Reading the mutations in a nanobody against an Rha family regulator

Target, an Rha family transcriptional regulator from Enterobacterales (possibly one domain of it): MQSTTKSLLDDQLVDMKFIVNYSGMTDKWFYKLMKLNRFPKGIKLGSNRRWFKSEVEAWFQERVDESPK

Starting nanobody: QVQLQQSGGGLVQAGGSLRLSCAASGRTDGGFMMGWFRQAPGKEREFVGGIIWGPGLTTYADSVRGRFTISRDDAKATVYLQMNSLKPEDTAVYYCATDTEFGRLRVLEDYDIWGQGTQVTVSS

In silico complex, binder last:
């Protein structure tokens, strides 16, 4: 048996500061994309917002991999 | 407004190498991506390769994978396209491009700002 299962123990929660540092873009840029449904909304934890690191990385990879239509 | 200035190009024998440069100027916002496209006579403009600036993620069209390499110089706001093992089929006008907001690296329609183009000619 060999299977790949993603769980919370295999992933990290990151904040907007991480995303800004990783991308080189601004927080305002990402909030705009969220309003347009073009960036993941993440998880609200009270007044804070977090994303799974894997979903952020996957979003960037989609920008790289997505073929023209 | 952002402007892209291209340099490099020229005539080379098959099997040779060239390096193209694309320098951005007038940028007051961070860039998200830079792409390279090419257009041969009588053909549509096609994706060659591109880079997402922040993480340095690159991708390439299948026809050039393993032969072309994209790199960058952040201090000069410049992207390079190193073209090795050139074939006559690589003959085209090469364009760099970038976006003003966000986009998909491989999608021509997502690029708003284009360089002037540079001719690459590969003789057999």
């Amino acid at each position: 048996m060999q299977s790949t299962t993603k769980s919370l123990l295999d992933d990290q929660l990151v904040d907007m500061k991480f995303i800004v540092n990783y991308s080189g873009m601004t927080d305002k840029w990402f909030y705009k994309l969220m309003k347009l449904n073009r960036f993941p909304k993440g998880i609200k934890l009270g007044s804070n917002r977090r994303w799974f690191k894997s979903e952020v990385e996957a979003w960037f990879q989609e920008r790289v991999d997505e073929s023209p239509k | 407004q952002v402007q892209l200035q291209q340099s490099g190009g020229g005539l080379v024998q098959a099997g040779g190498s060239l390096r193209l440069s694309c320098a951005a100027s007038g940028r007051t916002d961070g860039g998200f991506m830079m792409g390279w496209f090419r257009q041969a006579p009588g053909k549509e403009r096609e994706f060659v390769g591109g880079i997402i600036w922040g993480p340095g993620l690159t991708t390439y069209a299948d026809s050039v994978r393993g032969r072309f390499t994209i790199s960058r110089d952040d201090a000069k706001a410049t992207v390079y396209l190193q073209m090795n093992s050139l074939k006559p089929e690589d003959t085209a006008v090469y364009y760099c491009a970038t976006d003003t907001e966000f986009g998909r690296l491989r999608v021509l329609e997502d690029y708003d700002i284009w360089g002037q183009g540079t001719q690459v000619t590969v003789s057999s």

The site is largely helical, with exposed nonpolar residues bordered by charged ones. The nanobody's CDR1 sets Phe32 against target Met25, Trp29, Trp59, Phe60 and Arg63. CDR2 covers target Tyr22, Phe60 and Val64, while CDR3 reaches from target Trp29 to Glu66.

All structures and binding effects here are computed, and none has been measured. Residues are numbered sequentially along each chain, not by an antibody scheme. Mutations are always in the nanobody and are made on the template, the best design so far, which changes only where stated.

What does p.Leu57Arg + p.Arg104Gly + p.Val107Ala do? Result: Predicted binding is weaker, and the complex has no reliable model. In CDR2, Leu57 lies against target Phe60 and Val64, a greasy surface that probably suits a charge poorly. The two CDR3 residues only graze the target, but their part cannot be separated.

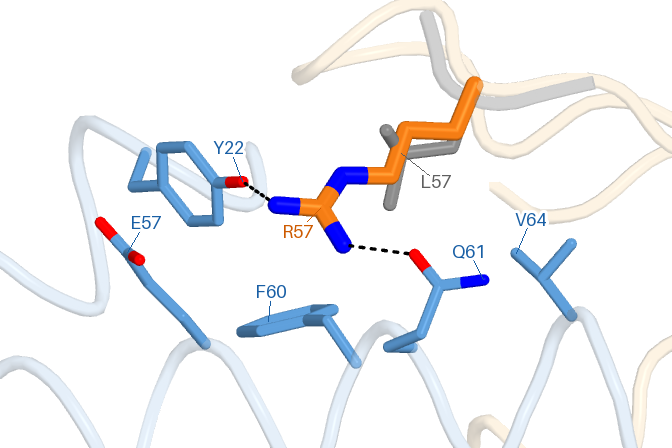
The p.Leu57Arg site with target Phe60 and Val64, showing the old side chain in gray, the new in orange and target residues in blue. Each close-up shows one of several predicted models, with close polar atoms joined by dashes; the description keeps to bonds found in a majority of the models.

How does p.Phe102Arg + p.Arg106His fare? Result: The pair is expected to hurt, and its pose is uncertain. In the template's CDR3, Phe102 rests on target Trp29, Leu33 and Arg38, where an arginine could meet a like charge. Histidine may also be too short to copy Arg106's hydrogen bond to the backbone of target Val64.

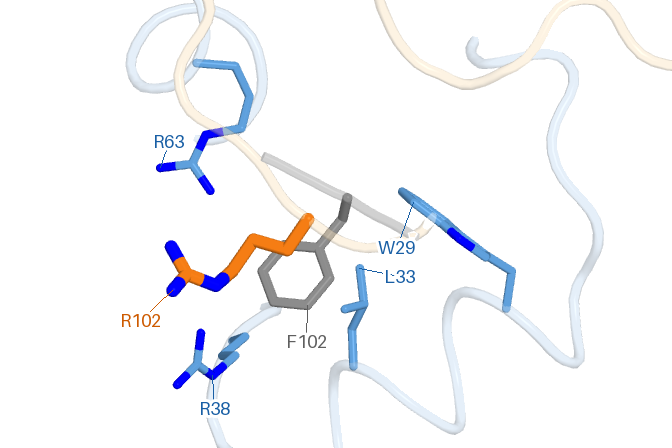
The p.Phe102Arg site with target Trp29, Leu33, Arg38 and Arg63.

What follows from p.Phe32Leu + p.Pro55Arg? Result: This design is predicted to bind more weakly, with no dependable placement. Leucine offers less surface than Phe32 to the target's aromatic cluster, and arginine replaces the compact CDR2 proline that leans on target Tyr22. Either could matter.

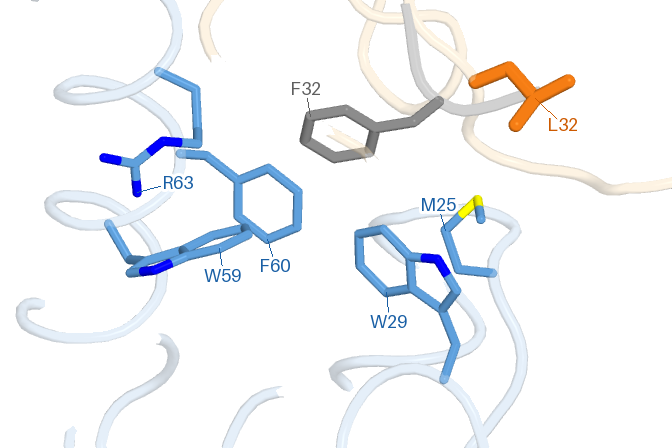
The p.Phe32Leu mutation laid onto the template's pose, with target Met25, Trp29, Trp59 and Phe60.

What about p.Pro55Phe + p.Thr58Asn? Result: The combination is computed to be unfavorable, leaving the binding geometry unresolved. Phenylalanine could in principle stack with target Tyr22, but losing proline may loosen CDR2. Thr58 has no lasting target contact to lose.

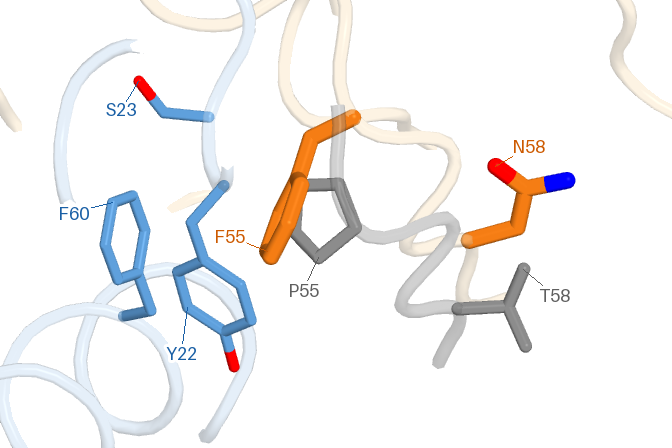
The p.Pro55Phe + p.Thr58Asn sites with target Tyr22, Ser23 and Phe60.

How does p.Leu57Trp + p.Thr59Met compare? Result: It is predicted to weaken binding, and no trustworthy pose emerges. Both original CDR2 residues touch target Val64. The replacements are hydrophobic but larger, so crowding is a possible cause.

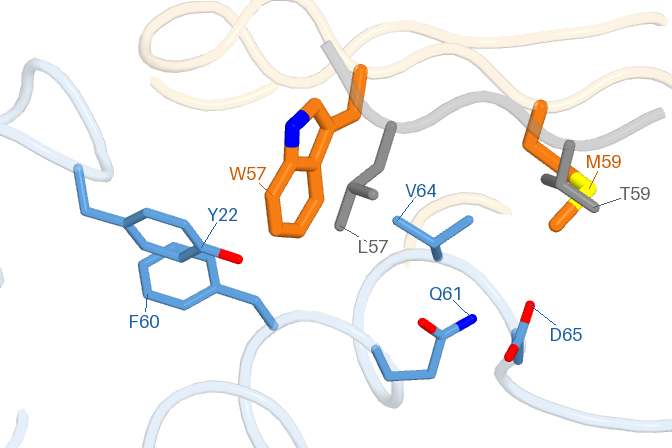
The p.Leu57Trp + p.Thr59Met sites with target Phe60 and Val64.

What happens with p.Thr59Met + p.Arg106Tyr? Result: Predicted binding is weaker, with the nanobody's position in doubt. Methionine again replaces the small threonine beside target Val64, while tyrosine removes the positive charge next to target Glu66. Neither is tested alone.

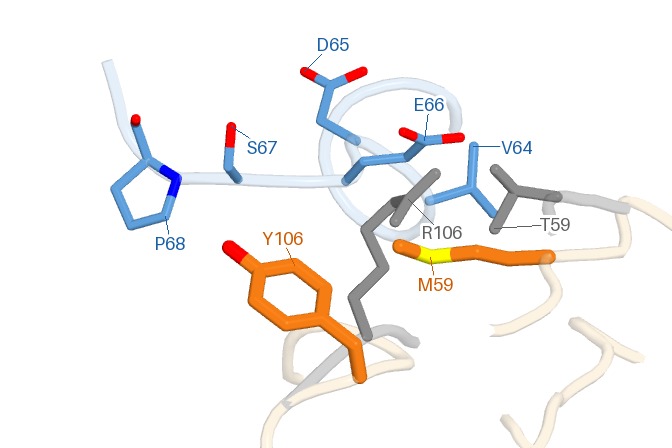
The p.Thr59Met + p.Arg106Tyr sites with target Val64, Asp65 and Glu66.

What is the effect of p.Gly54Ser + p.Arg106Glu? Result: These mutations are expected to hurt, and they yield no convincing complex. Glutamate brings a negative charge toward target Asp65 and Glu66 and cannot donate arginine's hydrogen bond. Gly54 only brushes target Tyr22 and Ser23, though its flexibility may matter to CDR2.

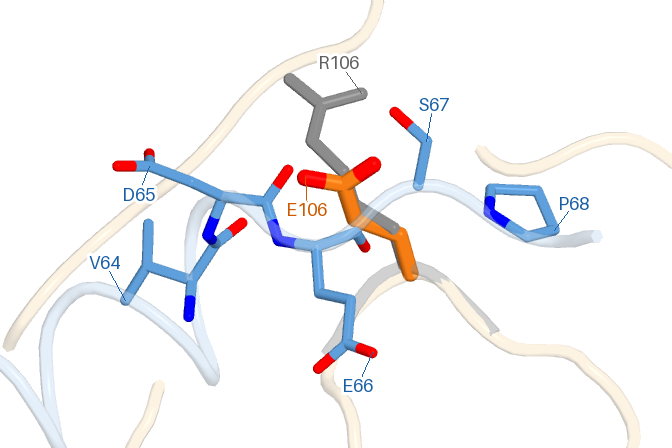
The p.Arg106Glu mutation laid onto the template's pose, with target Val64, Asp65 and Glu66.

What does p.Phe102Gly + p.Leu105Met do? Result: Predicted binding is much stronger, and this design becomes the template. Position 102 gives up its packing on target Trp29, Leu33 and Arg38 and gains a backbone hydrogen bond to target Arg63. Met105 keeps leucine's backbone bond with Arg63 and its contact with target Val64.

Elsewhere, nanobody Thr100 gains a backbone hydrogen bond to target Trp29 and Ile52 reaches target Val64, while Leu57 leaves target Phe60. Glycine may let CDR3 settle closer, although methionine could share the credit.

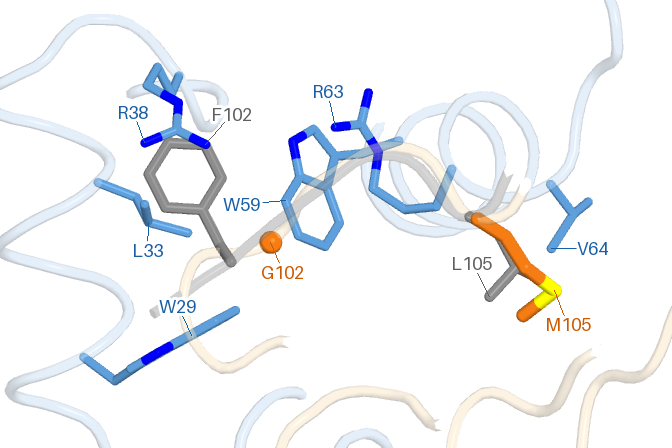
The p.Phe102Gly + p.Leu105Met sites with target Trp29, Arg38, Arg63 and Val64.

How does p.Gly102His + p.Arg106Tyr fare? Result: The design is predicted to bind far more weakly and cannot be placed reliably. A ring returns where glycine's backbone bonds to target Arg63. Tyrosine also cannot form the salt bridge that Arg106 makes with target Glu66 in this template.

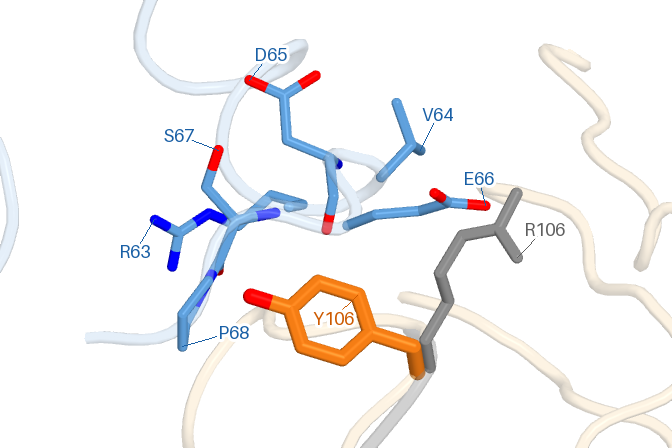
The p.Arg106Tyr mutation laid onto the template's pose, with target Val64, Asp65 and Glu66.

What comes of p.Gly31Ala + p.Phe32Leu + p.Leu57Tyr? Result: The set is computed to be strongly unfavorable. Leu32 keeps most of phenylalanine's neighbors but misses target Phe60. Ala31 still skims target Met25, and Tyr57 still meets target Val64.

Nanobody Ile52 loses target Phe60 and Arg63, and Arg106 loses its bond to target Val64. A new salt bridge from Glu101 to target Arg38 and a backbone bond from Gly103 to target Arg63 apparently do not compensate for the looser core.

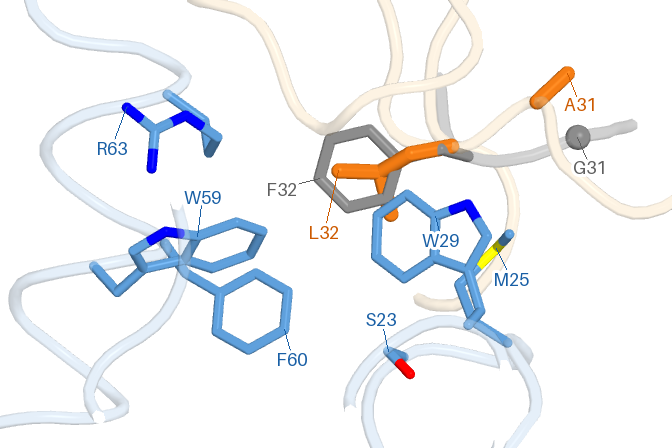
The p.Gly31Ala + p.Phe32Leu sites with target Met25, Trp29, Trp59 and Phe60.

What about p.Phe32Arg + p.Thr100Leu? Result: This pair is expected to hurt greatly, and the pose becomes uncertain. Arginine would put a charge into a mostly hydrophobic cluster, near target Arg63. Thr100 bonds to target Trp29 through backbone, so any harm from leucine may be indirect.

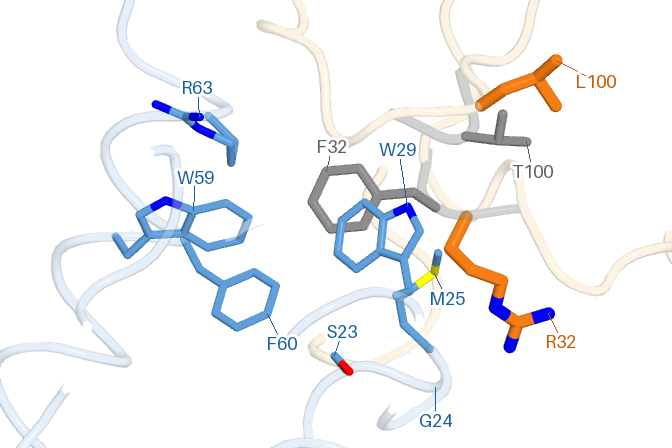
The p.Phe32Arg + p.Thr100Leu sites with target Met25, Trp29, Phe60 and Arg63.

How does p.Gly31Ile + p.Trp53Arg compare? Result: It is predicted to bind more tightly and is the new template. Trp53 in CDR2 has no steady partner, whereas Arg53 hydrogen-bonds to the backbone of target Gly24. Ile31, like glycine, only grazes target Met25. Nanobody Pro55 gains target Phe60 as Leu57 loses target Val64. A long donor reaching an exposed loop backbone is a plausible, though unisolated, explanation.

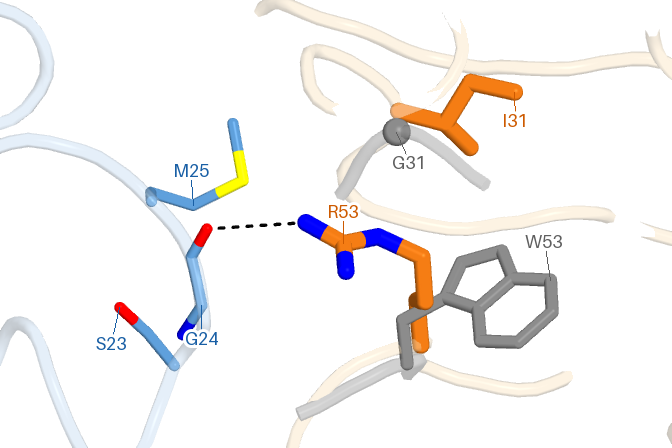
The p.Gly31Ile + p.Trp53Arg sites with target Ser23, Gly24 and Met25.

What happens with p.Asp29Ser + p.Phe32Ile + p.Gly54Ser? Result: Predicted binding is much weaker, without a credible pose. Asp29 and Gly54 make only glancing contacts around target residues 22 to 25. The likelier cause is position 32, where branched isoleucine may not fill the space of a flat ring.

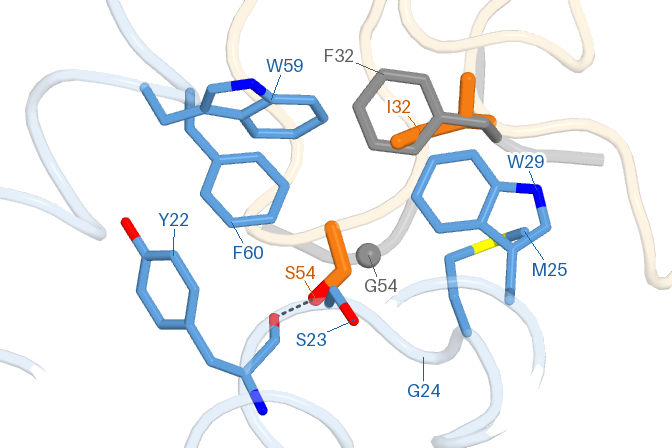
The p.Phe32Ile + p.Gly54Ser sites with target Tyr22, Met25, Trp29 and Phe60.

What is the effect of p.Gly30Ser + p.Met34Val + p.Arg104Leu? Result: The trio is predicted to strengthen binding and is carried forward as the template. Arg104 hardly reaches target Arg63 and Pro68, but Leu104 nestles against both, probably benefiting from having no positive charge. Nanobody Val107 also gains Pro68, and Leu57 regains target Val64. In CDR1, position 30 still just brushes target Met25 and position 34 has no stable contact, so contacts say little about their share.

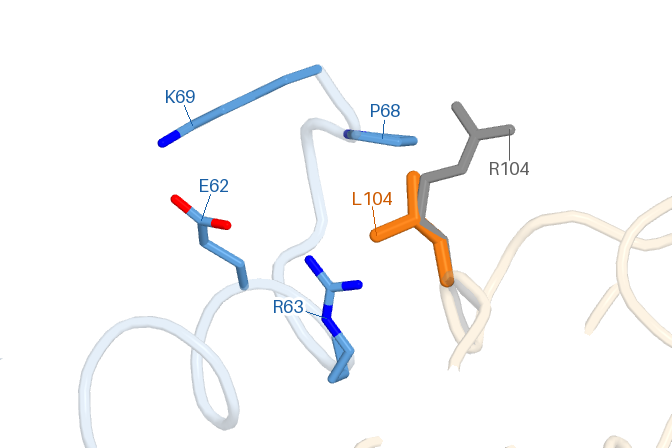
The p.Arg104Leu site with target Arg63 and Pro68.

What follows from p.Phe32Trp + p.Leu104Arg? Result: The combination is computed to be highly unfavorable. Trp32 touches the same target residues as phenylalanine, yet nanobody Ile52 loses target Phe60, Arg63 and Val64, while Pro55 gains target Ser23. The larger ring may be displacing CDR2. Arg104 also loses target Pro68 and puts its charge near target Arg63.

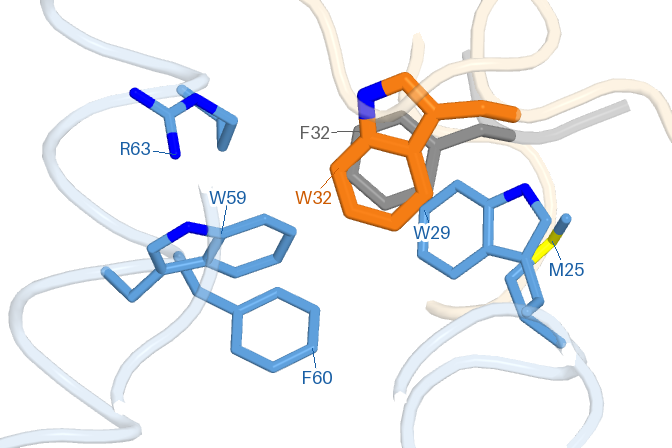
The p.Phe32Trp site with target Met25, Trp29, Trp59, Phe60 and Arg63.

How does p.Gly54Leu + p.Gly102Glu + p.Leu104Pro fare? Result: It is predicted to weaken binding sharply, leaving no dependable model. Gly102 now makes backbone hydrogen bonds to target Arg38 and Arg63. Glutamate matches their charge in principle but may not fit. Proline could distort CDR3 and undo leucine's packing on target Pro68, while Leu54 adds bulk near target Tyr22.

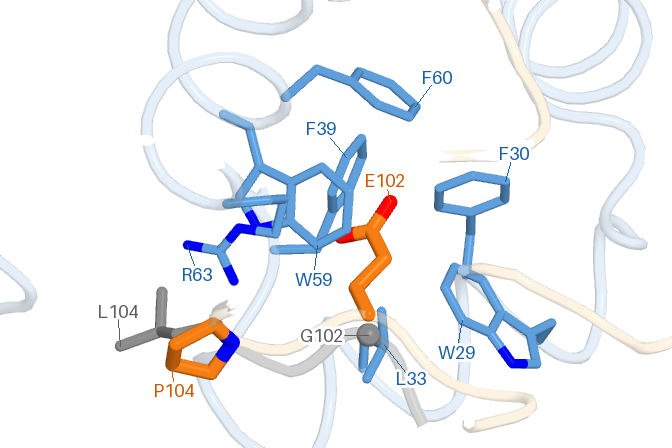
The p.Gly102Glu + p.Leu104Pro mutations laid onto the template's pose, with target Trp29, Leu33 and Arg63.

The best design overall carries p.Gly30Ser + p.Gly31Ile + p.Met34Val + p.Trp53Arg + p.Phe102Gly + p.Arg104Leu + p.Leu105Met. Its interface is modelled with confidence, and its predicted binding is much stronger than at the start.

Final nanobody: QVQLQQSGGGLVQAGGSLRLSCAASGRTDSIFMVGWFRQAPGKEREFVGGIIRGPGLTTYADSVRGRFTISRDDAKATVYLQMNSLKPEDTAVYYCATDTEGGLMRVLEDYDIWGQGTQVTVSS

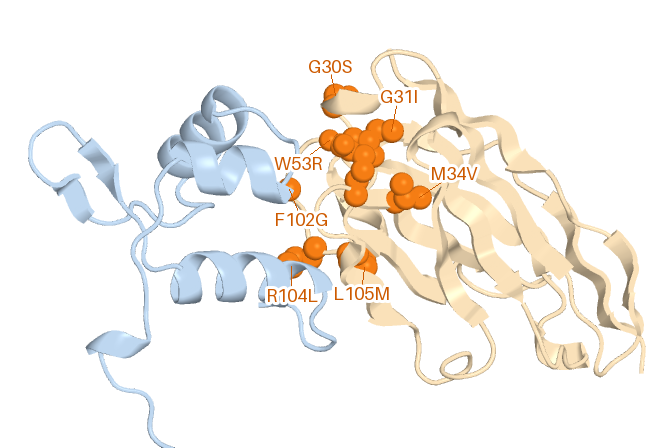
The whole final complex, with the target pale blue, the nanobody pale orange and side chains that differ from the start as orange spheres.

What does this target want from a binder? With the caution that every mutation is tested in company, the predictions favor phenylalanine at nanobody position 32, amid target Met25, Trp29, Trp59, Phe60 and Arg63. They favor modest side chains in CDR2, with Ile52, Pro55, Leu57 and Thr59 covering target Tyr22, Phe60 and Val64, plus Arg53 to bond with the backbone of target Gly24.

In CDR3 they favor Gly102, whose backbone meets target Arg38 and Arg63, and nonpolar Leu104, Met105 and Val107 along target Arg63, Val64 and Pro68. Charges belong at the rim, with nanobody Glu101 pairing with target Lys32 and Arg106 beside target Glu66. The predictions argue against replacing Phe32 or Arg106, adding bulk or charge at 57, enlarging 54, 59 or 102, and returning a positive charge to 104.